# Substitutions in an antibody Fv against a GntR-family regulator

The target is a GntR-family transcriptional regulator from Alcaligenaceae.

Target sequence: MRSIVGDLLLLRLGDASDGPMNQRLYRAIREAILDGTLPGDTRLPATRDLAAELSIARNTVVHVYAQLQAEGYTRSRQGNGTFVTASVPDAHLATGRSRRHQANGPSGPVLSD

Starting Fv, numbered sequentially along each chain: VH: EVQLEQSGAELMKPGASVKISCKATGYSSRDEGIEWIKQRPGHSLEWIGEIIPLDGDTYYNEKVKGKVTFTADASSNTAYMQLSSLTSEDSAVYYCARRNVAIDYWGQGTTLTVSS VL: DIELTQSPATLSVTPGDSVSLSCRASQSIRFSLHWYQQKSHESPRLLIKYASRLVSGIPSRFSGSGSGTDFTLSINSVETEDFGVYFCQQGQSRPLTFGGGTKLDIK

Folding the sequences together gives this model.
Amino acid sequence: MRSIVGDLLLLRLGDASDGPMNQRLYRAIREAILDGTLPGDTRLPATRDLAAELSIARNTVVHVYAQLQAEGYTRSRQGNGTFVTASVPDAHLATGRSRRHQANGPSGPVLSD
Amino acid sequence: EVQLEQSGAELMKPGASVKISCKATGYSSRDEGIEWIKQRPGHSLEWIGEIIPLDGDTYYNEKVKGKVTFTADASSNTAYMQLSSLTSEDSAVYYCARRNVAIDYWGQGTTLTVSS
Amino acid sequence: DIELTQSPATLSVTPGDSVSLSCRASQSIRFSLHWYQQKSHESPRLLIKYASRLVSGIPSRFSGSGSGTDFTLSINSVETEDFGVYFCQQGQSRPLTFGGGTKLDIK
């Protein structure tokens, strides 16, 4: 059974004409974080689980998660998985991609603009 | 353009084994699943399983466990399905196909006939 | 295993008619339902993915709807090239499963 997060990412993956799978998956997760569809502190599926859900190589998911973490979109909690950061990285605010509508929960991450 | 080219038709005797190949062209990434699907005359499509060529990960329908083995050769962009201990129930058209969300590109099919 | 039931088994129509084909899942598959067309002596062709997303290059007379357990493929003003067998397929969980098909015949 595919998770709700897996379904959201599948809807954003596009097709082969949009580029290699690693770039498409990276873009799908990053954009879902930036537009608030995946709020701060959301737990992402384990890499092996997401790979199975999306029918893609685990190595592809591992590399995408590592890139997202290096860029500050996610963080690891030792033994507890990978989580969306509580705030949007400043580098992306500097590129003008900071505008997001508020997903209004009292303590949840917000979409601005 | 994506293309999946399968090996040719096979005529086999009961008890034999056969190996069907599926060569992918038109994309360089092997990290997407290659599905194997069976269609018997007058029947619907039956999913046999899948292989992820980059890692060699496989998923089999429980109904075919012990009968089917998937392998892949990354250097030639070719996936393989081996069927063992053939019976007349194995006579069908076998497809390989790429899965990208849905199954978007299908090979031309390989007809397997098992007769005594 | 998630069972998909298609109806009707055969549908005979005249070109220009509009038709709807049904697919019912034995449990919720949310939106993970895909539609394929198979013409005689050909491989299946993907028409619609994820219940309602028309694939690039497929004529706009094809559309899909539904979620959960009940799904519909619609063809507005059937053309002679549309005759063949239509299959639904669920991608929610392994094993992947297909419906029994609906044959669209010329009347």
């Amino acid at each position: 059974m595919r998770s709700i997060v897996g379904d959201l990412l599948l809807l954003r993956l596009g097709d082969a004409s949009d580029g290699p799978m690693n770039q498409r998956l990276y873009r799908a997760i990053r954009e879902a974080i930036l537009d608030g569809t995946l709020p701060g502190d959301t737990r992402l599926p384990a890499t092996r689980d997401l790979a199975a859900e999306l029918s893609i190589a685990r190595n592809t998911v591992v590399h995408v998660y590592a890139q997202l973490q290096a860029e500050g979109y996610t963080r690891s909690r030792q033994g507890n998985g990978t989580f969306v950061t509580a705030s949007v990285p400043d580098a992306h605010l500097a590129t003008g991609r900071s505008r997001r509508h508020q997903a209004n929960g009292p303590s949840g991450p917000v979409l601005s603009d | 353009e994506v293309q999946l080219e399968q090996s040719g038709a096979e005529l086999m005797k009961p008890g034999a084994s056969v190996k069907i190949s599926c060569k992918a062209t038109g994309y360089s990434s092997r990290d997407e699943g290659i599905e194997w699907i069976k269609q018997r005359p007058g029947h619907s499509l039956e999913w046999i399983g899948e292989i992820i060529p980059l890692d060699g990960d496989t998923y089999y329908n429980e109904k075919v466990k012990g009968k089917v083995t998937f392998t892949a050769d990354a250097s030639s962009n070719t996936a393989y399905m081996q069927l063992s201990s053939l019976t007349s129930e194995d006579s069908a058209v076998y497809y390989c196909a790429r899965r990208n969300v849905a199954i978007d590109y299908w090979g031309q099919g390989t007809t397997l006939t098992v007769s005594s | 295993d998630i069972e998909l039931t298609q109806s009707p088994a055969t549908l005979s129509v005249t070109p220009g008619d509009s038709v709807s084909l049904s697919c019912r899942a034995s449990q919720s598959i949310r939106f993970s339902l895909h539609w394929y067309q198979q013409k005689s002596h050909e491989s299946p062709r993907l028409l619609i993915k994820y219940a309602s997303r028309l694939v690039s290059g497929i004529p706009s007379r094809f559309s899909g709807s539904g979620s959960g357990t009940d799904f519909t493929l619609s063809i507005n003003s059937v053309e002679t090239e549309d005759f063949g067998v239509y299959f639904c397929q669920q991608g929610q969980s392994r094993p992947l499963t297909f419906g029994g098909g609906t044959k669209l015949d010329i009347k």

Every structure and binding effect described here is a computational prediction, not a measurement.

## Design 1: heavy-chain I52V and light-chain Q92R

With heavy-chain I52V and light-chain Q92R, the design ranks far lower than the starting Fv, our initial reference. Heavy-chain I52 rests against target loop residues S55, I56 and A57, while light-chain Q92 touches target M1 and hydrogen-bonds to the backbone of target R2. The new complex cannot be modelled reliably, so contacts cannot tell us which substitution is responsible.

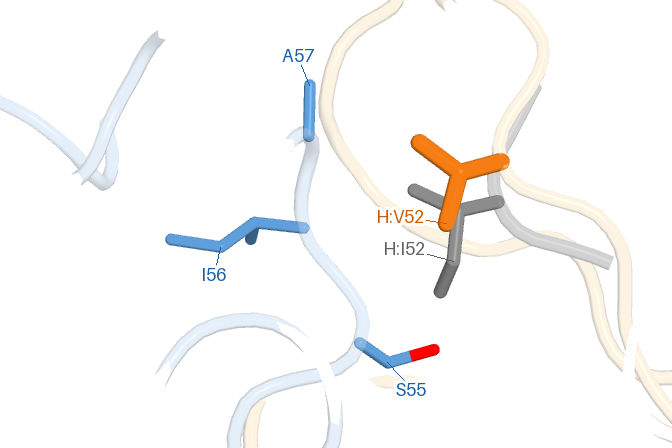
Heavy-chain I52V beside target S55, I56 and A57, with the old side chain gray, the new one orange and target residues blue. These views use one predicted model apiece and draw its polar contacts as dashes; the discussion ignores those that don't recur across predictions.

## Design 2: light-chain R30Q

Light-chain R30Q has a strongly negative predicted effect. The arginine, in CDR-L1, forms a salt bridge with target D7 and a hydrogen bond to the backbone of target R2. Glutamine, shorter and uncharged, only grazes D7. Charge and reach probably both matter here.

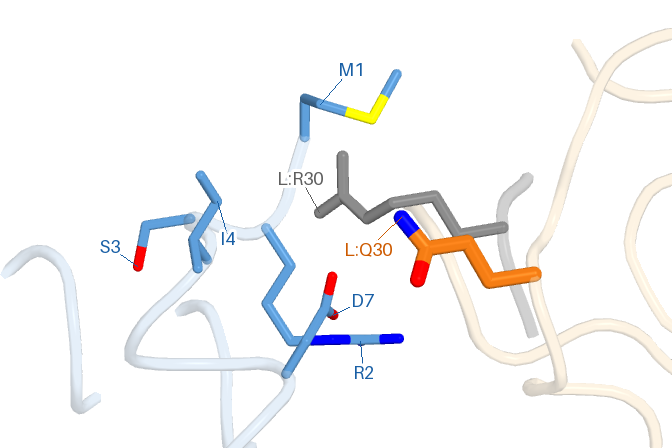
Light-chain R30Q with target M1, R2 and D7.

## Design 3: heavy-chain D31I, light-chain R30K and Y50H

Combining heavy-chain D31I with light-chain R30K and Y50H ranks far lower than the reference. All the original side chains make polar contacts: D31 with target T60, and R30 and Y50 with target D7. Y50 also lies against target L10 and L11. No dependable structure emerges for this combination, so whether lysine alone could replace arginine remains open.

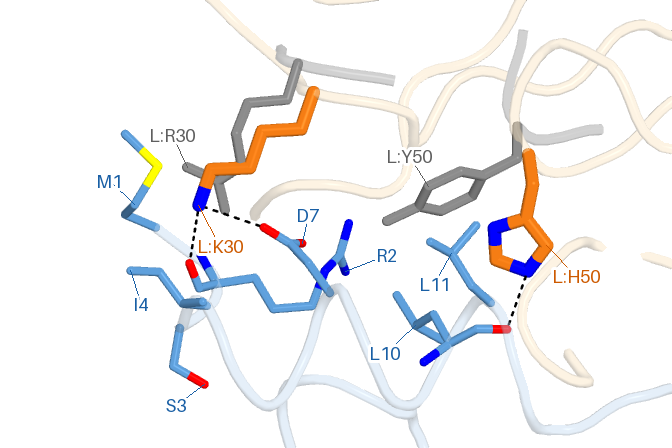
Light-chain R30K and Y50H near target R2, D7, L10 and L11.

## Design 4: light-chain Y50D and R53Q

The predicted effect of light-chain Y50D and R53Q is negative. In CDR-L2, Y50 hydrogen-bonds to target D7 and covers target L10 and L11, while R53 touches L11 and bonds to its backbone. The replacements keep only glancing contact with these leucines. Smaller polar side chains seem poorly suited to this hydrophobic helix surface, and target D7 may repel the new aspartate.

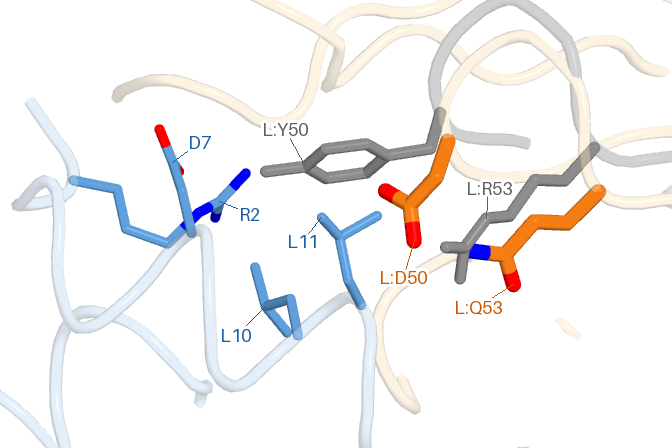
Light-chain Y50D and R53Q alongside target D7, L10 and L11.

## Design 5: heavy-chain D31Y

Heavy-chain D31Y ranks lower than the reference. The backbone hydrogen bond to target A57 survives, but the hydrogen bond to target T60 disappears, as does the packing against both residues. The aromatic ring is probably too large to sit where the short aspartate does.

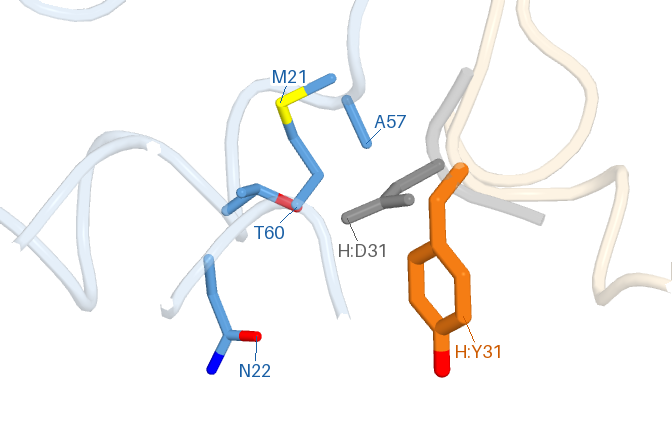
Heavy-chain D31Y with target M21, N22, A57 and T60.

## Design 6: heavy-chain G33A and light-chain S93L

Together, heavy-chain G33A and light-chain S93L have a positive predicted effect, and this design becomes the reference. Alanine keeps glycine's backbone hydrogen bond to target S55 and adds packing against it. Leucine, like the serine before it, contacts target M1, and may suit that nonpolar side chain better.

Elsewhere, heavy-chain R99 and light-chain R94 gain hydrogen bonds to target S55, and light-chain Q92 gains one to target R2, although light-chain Y50 loses contact with target L10. Neither substitution can take the credit alone.

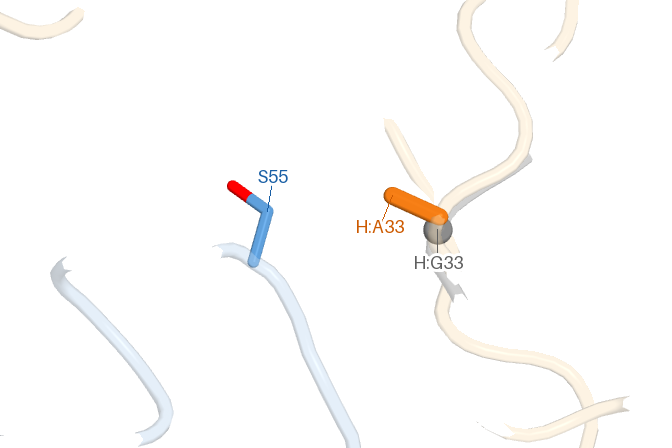
Heavy-chain G33A next to target S55.

## Design 7: heavy-chain V101L

Adding heavy-chain V101L ranks higher, so it is carried into the reference. Valine at this CDR-H3 position touches target L10, whereas the longer leucine reaches target L13, M21 and L54. Light-chain Y50 also regains its contact with target L10. The wider hydrophobic contact appears to outweigh a lost salt bridge between heavy-chain E32 and target R24.

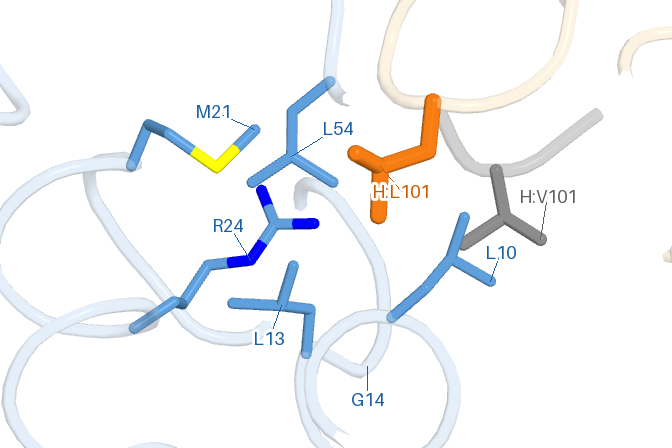
Heavy-chain V101L among target L10, L13, M21 and L54.

## Design 8: heavy-chain Y27D and D57Y, light-chain G91D

Heavy-chain Y27D and D57Y with light-chain G91D leave the ranking essentially unchanged, and the reference stays. Neither heavy-chain position contacts the target consistently, before or after. Light-chain D91 keeps the backbone hydrogen bond to target R2 and adds a salt bridge. The cost of stripping water from the charges may cancel that gain, or the other substitutions may offset it.

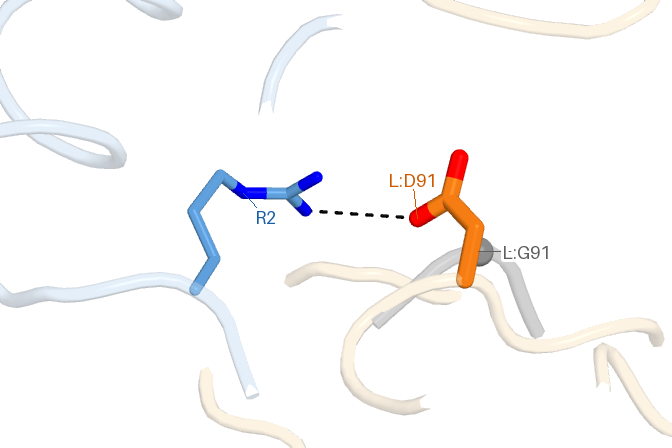
Light-chain G91D beside target R2.

## Design 9: light-chain F31S

For light-chain F31S, the predicted effect is negative. In the reference, the phenylalanine lies against target D7 and L11, a helical turn apart. Serine makes no lasting contact, which suggests that the ring's broad surface is useful. Heavy-chain L101 also shifts, trading target L54 for L10.

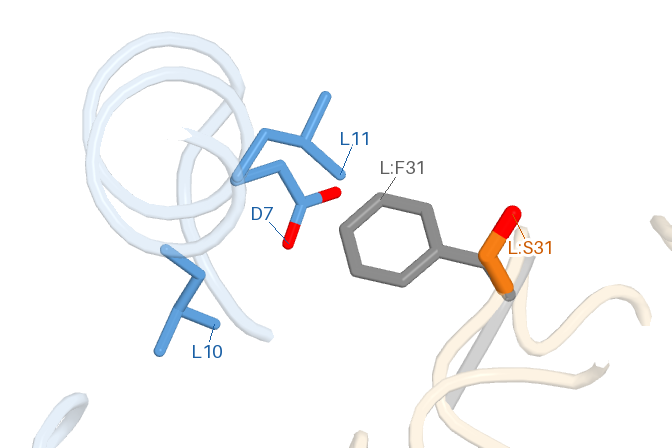
Light-chain F31S with target D7, L10 and L11.

## Design 10: heavy-chain L54F, light-chain R30Y and R53Y

A design carrying heavy-chain L54F and light-chain R30Y and R53Y ranks far lower. In the reference, heavy-chain L54 touches target A57, and the arginines bond to the target backbone at R2 and L11. The new binding geometry is too uncertain to interpret. Tyrosine cannot reproduce R30's salt bridge with target D7, however, so that loss plausibly contributes, as with R30Q.

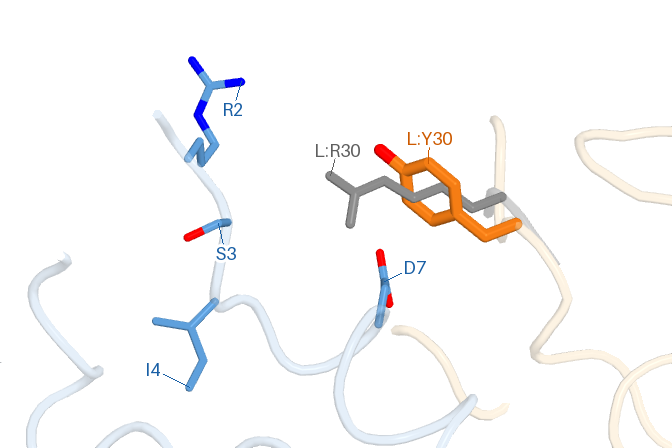
Light-chain R30Y near target R2, S3, I4 and D7.

## Design 11: heavy-chain N100E, light-chain R30N and F31K

Heavy-chain N100E with light-chain R30N and F31K has a negative predicted effect. Glutamate keeps contact with target A16 and turns a hydrogen bond with target R24 into a salt bridge. On the light chain, N30 only brushes target D7, and K31 loses the ring's packing on target D7 and L11. Given the results for R30Q and F31S, these losses probably mask any benefit from the new charge pair.

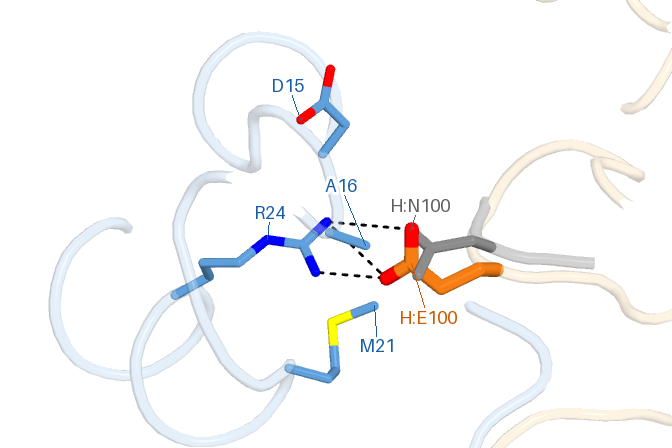
Heavy-chain N100E with target D15, A16, M21 and R24.

## Design 12: heavy-chain Y59W and N100M, light-chain Q92E

The predicted effect of heavy-chain Y59W and N100M plus light-chain Q92E is strongly negative. Tryptophan keeps tyrosine's contact with target A52. Methionine lies against target A16, M21 and R24 but gives up the hydrogen bond to R24, and glutamate exchanges a hydrogen bond with target R2 for a salt bridge.

These local changes do not readily explain so large a drop. Packing lost elsewhere may contribute: heavy-chain R99 on target S55, heavy-chain L101 on target M21, and light-chain F31 on target D7.

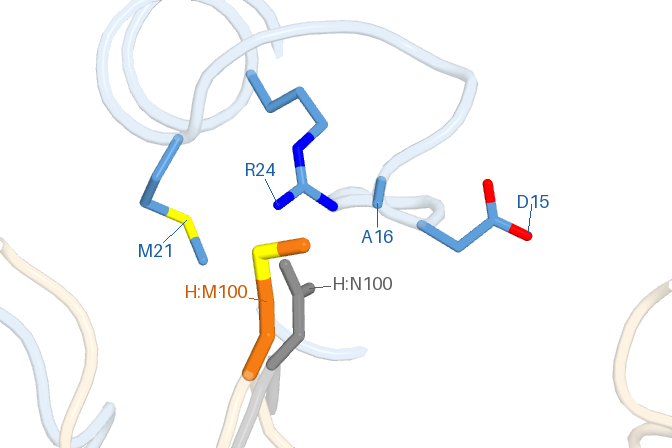
Heavy-chain N100M beside target A16, M21 and R24.

## Design 13: heavy-chain R99N and light-chain Q92R

Pairing heavy-chain R99N with light-chain Q92R ranks far lower than the reference. R99 sits near the like charge of target R2, but it also hydrogen-bonds to and presses against target S55, which asparagine hardly reaches. Light-chain R92 trades glutamine's hydrogen bond with target R2 for a salt bridge with target D7, while light-chain R30 and R53 lose their bonds to the target backbone. The more attractive charge arrangement apparently cannot repay these losses.

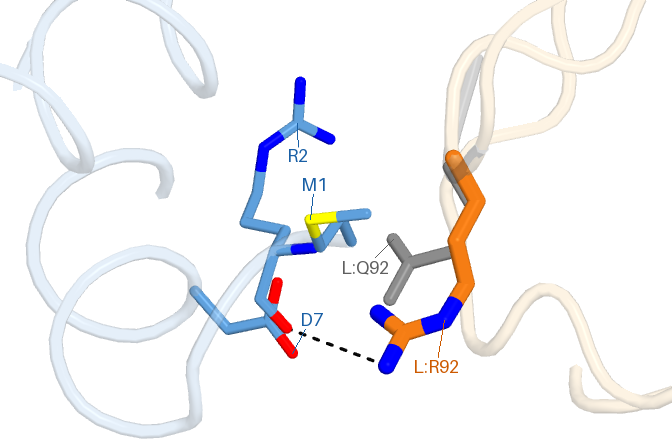
Light-chain Q92R with target M1, R2 and D7.

## Design 14: heavy-chain D31S

Heavy-chain D31S is predicted to be roughly neutral and is not carried forward. Serine preserves the hydrogen bonds to target A57 and T60 and adds another to the A57 backbone, while light-chain L93 loses contact with target M1. Set beside D31Y, this suggests that small size and hydrogen bonding matter more here than negative charge.

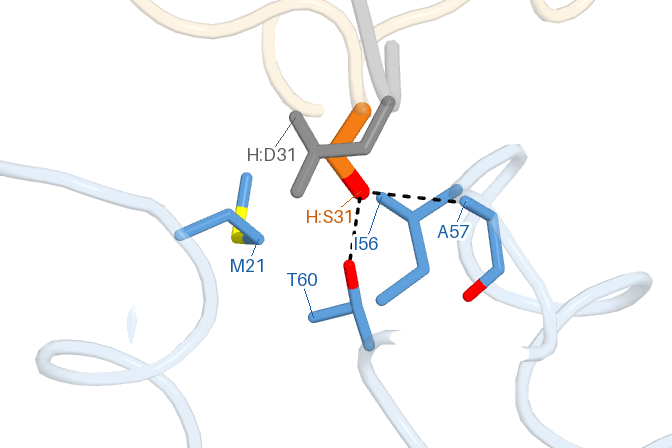
Heavy-chain D31S near target I56, A57 and T60.

## Design 15: heavy-chain I52F

With heavy-chain I52F, the predicted effect is strongly negative. Phenylalanine touches target S55, I56 and A57 just as isoleucine does, but neighbouring hydrogen bonds vanish: heavy-chain D31 loses its backbone bond to A57, and heavy-chain A33 and E50 lose their bonds to S55. The bulkier ring probably wedges the target loop away from these partners.

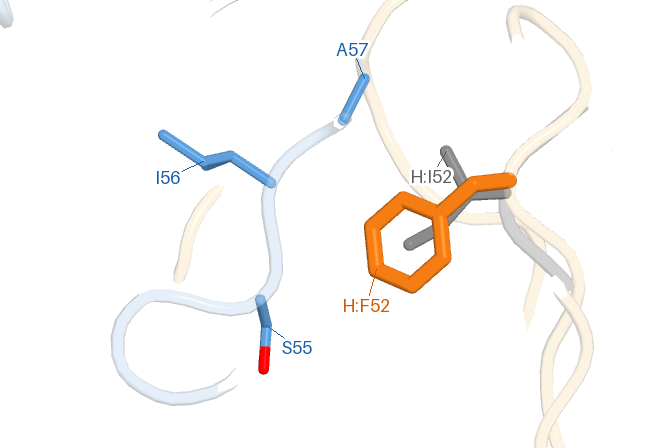
Heavy-chain I52F alongside target S55, I56 and A57.

## Design 16: heavy-chain N100S and light-chain L93S

Heavy-chain N100S with the light-chain reversion L93S ranks about level with the reference, which is retained. Asparagine's packing on target A16 and hydrogen bond to target R24 fade to marginal contacts, as does leucine's packing on target M1. Neither side chain seems essential. This hints that heavy-chain G33A matters more in design 6, though no design tests it alone.

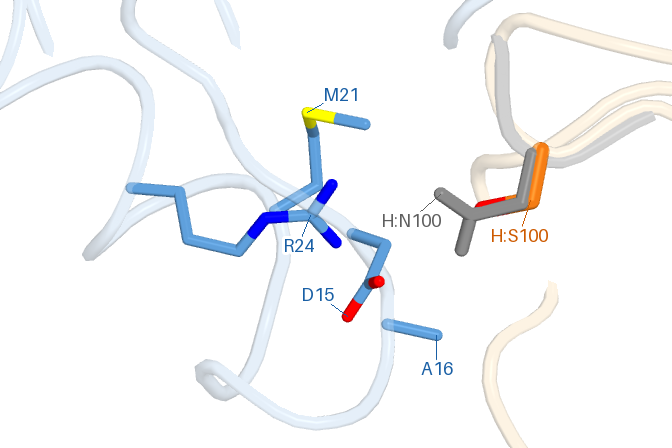
Heavy-chain N100S with target D15, A16, M21 and R24.

## Design 17: heavy-chain E32L and L101V, light-chain G91S

Heavy-chain E32L and L101V with light-chain G91S rank higher and give a new reference. E32 has already lost its salt bridge to target R24, and leucine offers a nonpolar partner for the remaining contact with target M21. The restored valine touches target L10 and L13, giving up target M21 and L54. Serine keeps glycine's backbone hydrogen bond to target R2.

Elsewhere, light-chain R30 gains contact with target M1, and light-chain R53 takes over from light-chain K49 in a salt bridge with target D15. The individual contributions cannot be separated, so this does not show that valine is preferable to leucine at heavy-chain 101.

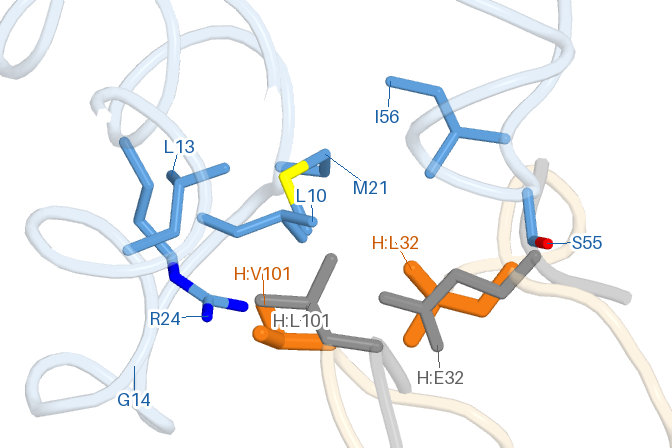
Heavy-chain L101V and E32L among target L10, L13, M21 and R24.

## The resulting Fv

Design 17 is the best overall and ranks far higher than the start, with a confidently predicted interface. It carries heavy-chain E32L and G33A and light-chain G91S and S93L.

Final sequence: VH: EVQLEQSGAELMKPGASVKISCKATGYSSRDLAIEWIKQRPGHSLEWIGEIIPLDGDTYYNEKVKGKVTFTADASSNTAYMQLSSLTSEDSAVYYCARRNVAIDYWGQGTTLTVSS VL: DIELTQSPATLSVTPGDSVSLSCRASQSIRFSLHWYQQKSHESPRLLIKYASRLVSGIPSRFSGSGSGTDFTLSINSVETEDFGVYFCQQSQLRPLTFGGGTKLDIK

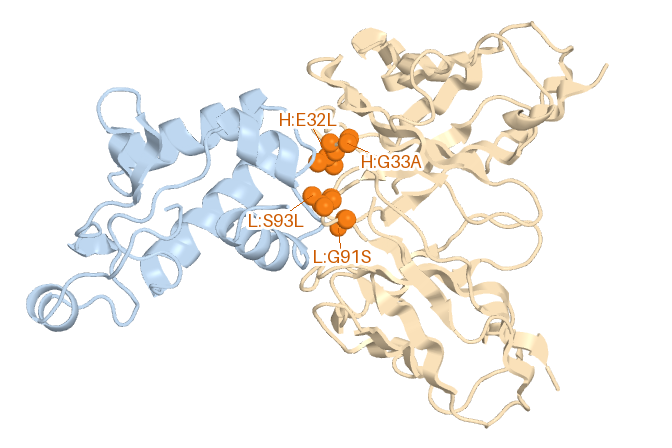
The whole final complex, with the target pale blue, the Fv pale orange and side chains that differ from the start as orange spheres.

## What this target wants from a binder

At the target's S55–A57 loop, the predictions favor a close fit that preserves hydrogen bonds. On the heavy chain, that means a small polar residue at 31, alanine at 33 and isoleucine at 52, with E50 and R99 bonding to target S55. Aromatic replacements at heavy-chain 31 or 52 are disfavored.

Along the target's N-terminus and first helix, they favor a long, positive arginine at light-chain 30, spanning target R2 and D7. Aromatic rings at light-chain 31 and 50 cover the helix around target L11, and light-chain R53 bonds to its backbone. The evidence is most direct for positions 30 and 31, each of which is tested alone.

Around target L10, L13 and M21, the higher-ranking designs use aliphatic side chains: valine or leucine at heavy-chain 101 and, in the best design, leucine at heavy-chain 32. Heavy-chain 100 and light-chain 91 and 93 appear more tolerant of change.

Overall, the predictions favor modest additions of nonpolar surface around the existing polar anchors. They disfavor giving up those anchors in exchange for new salt bridges elsewhere.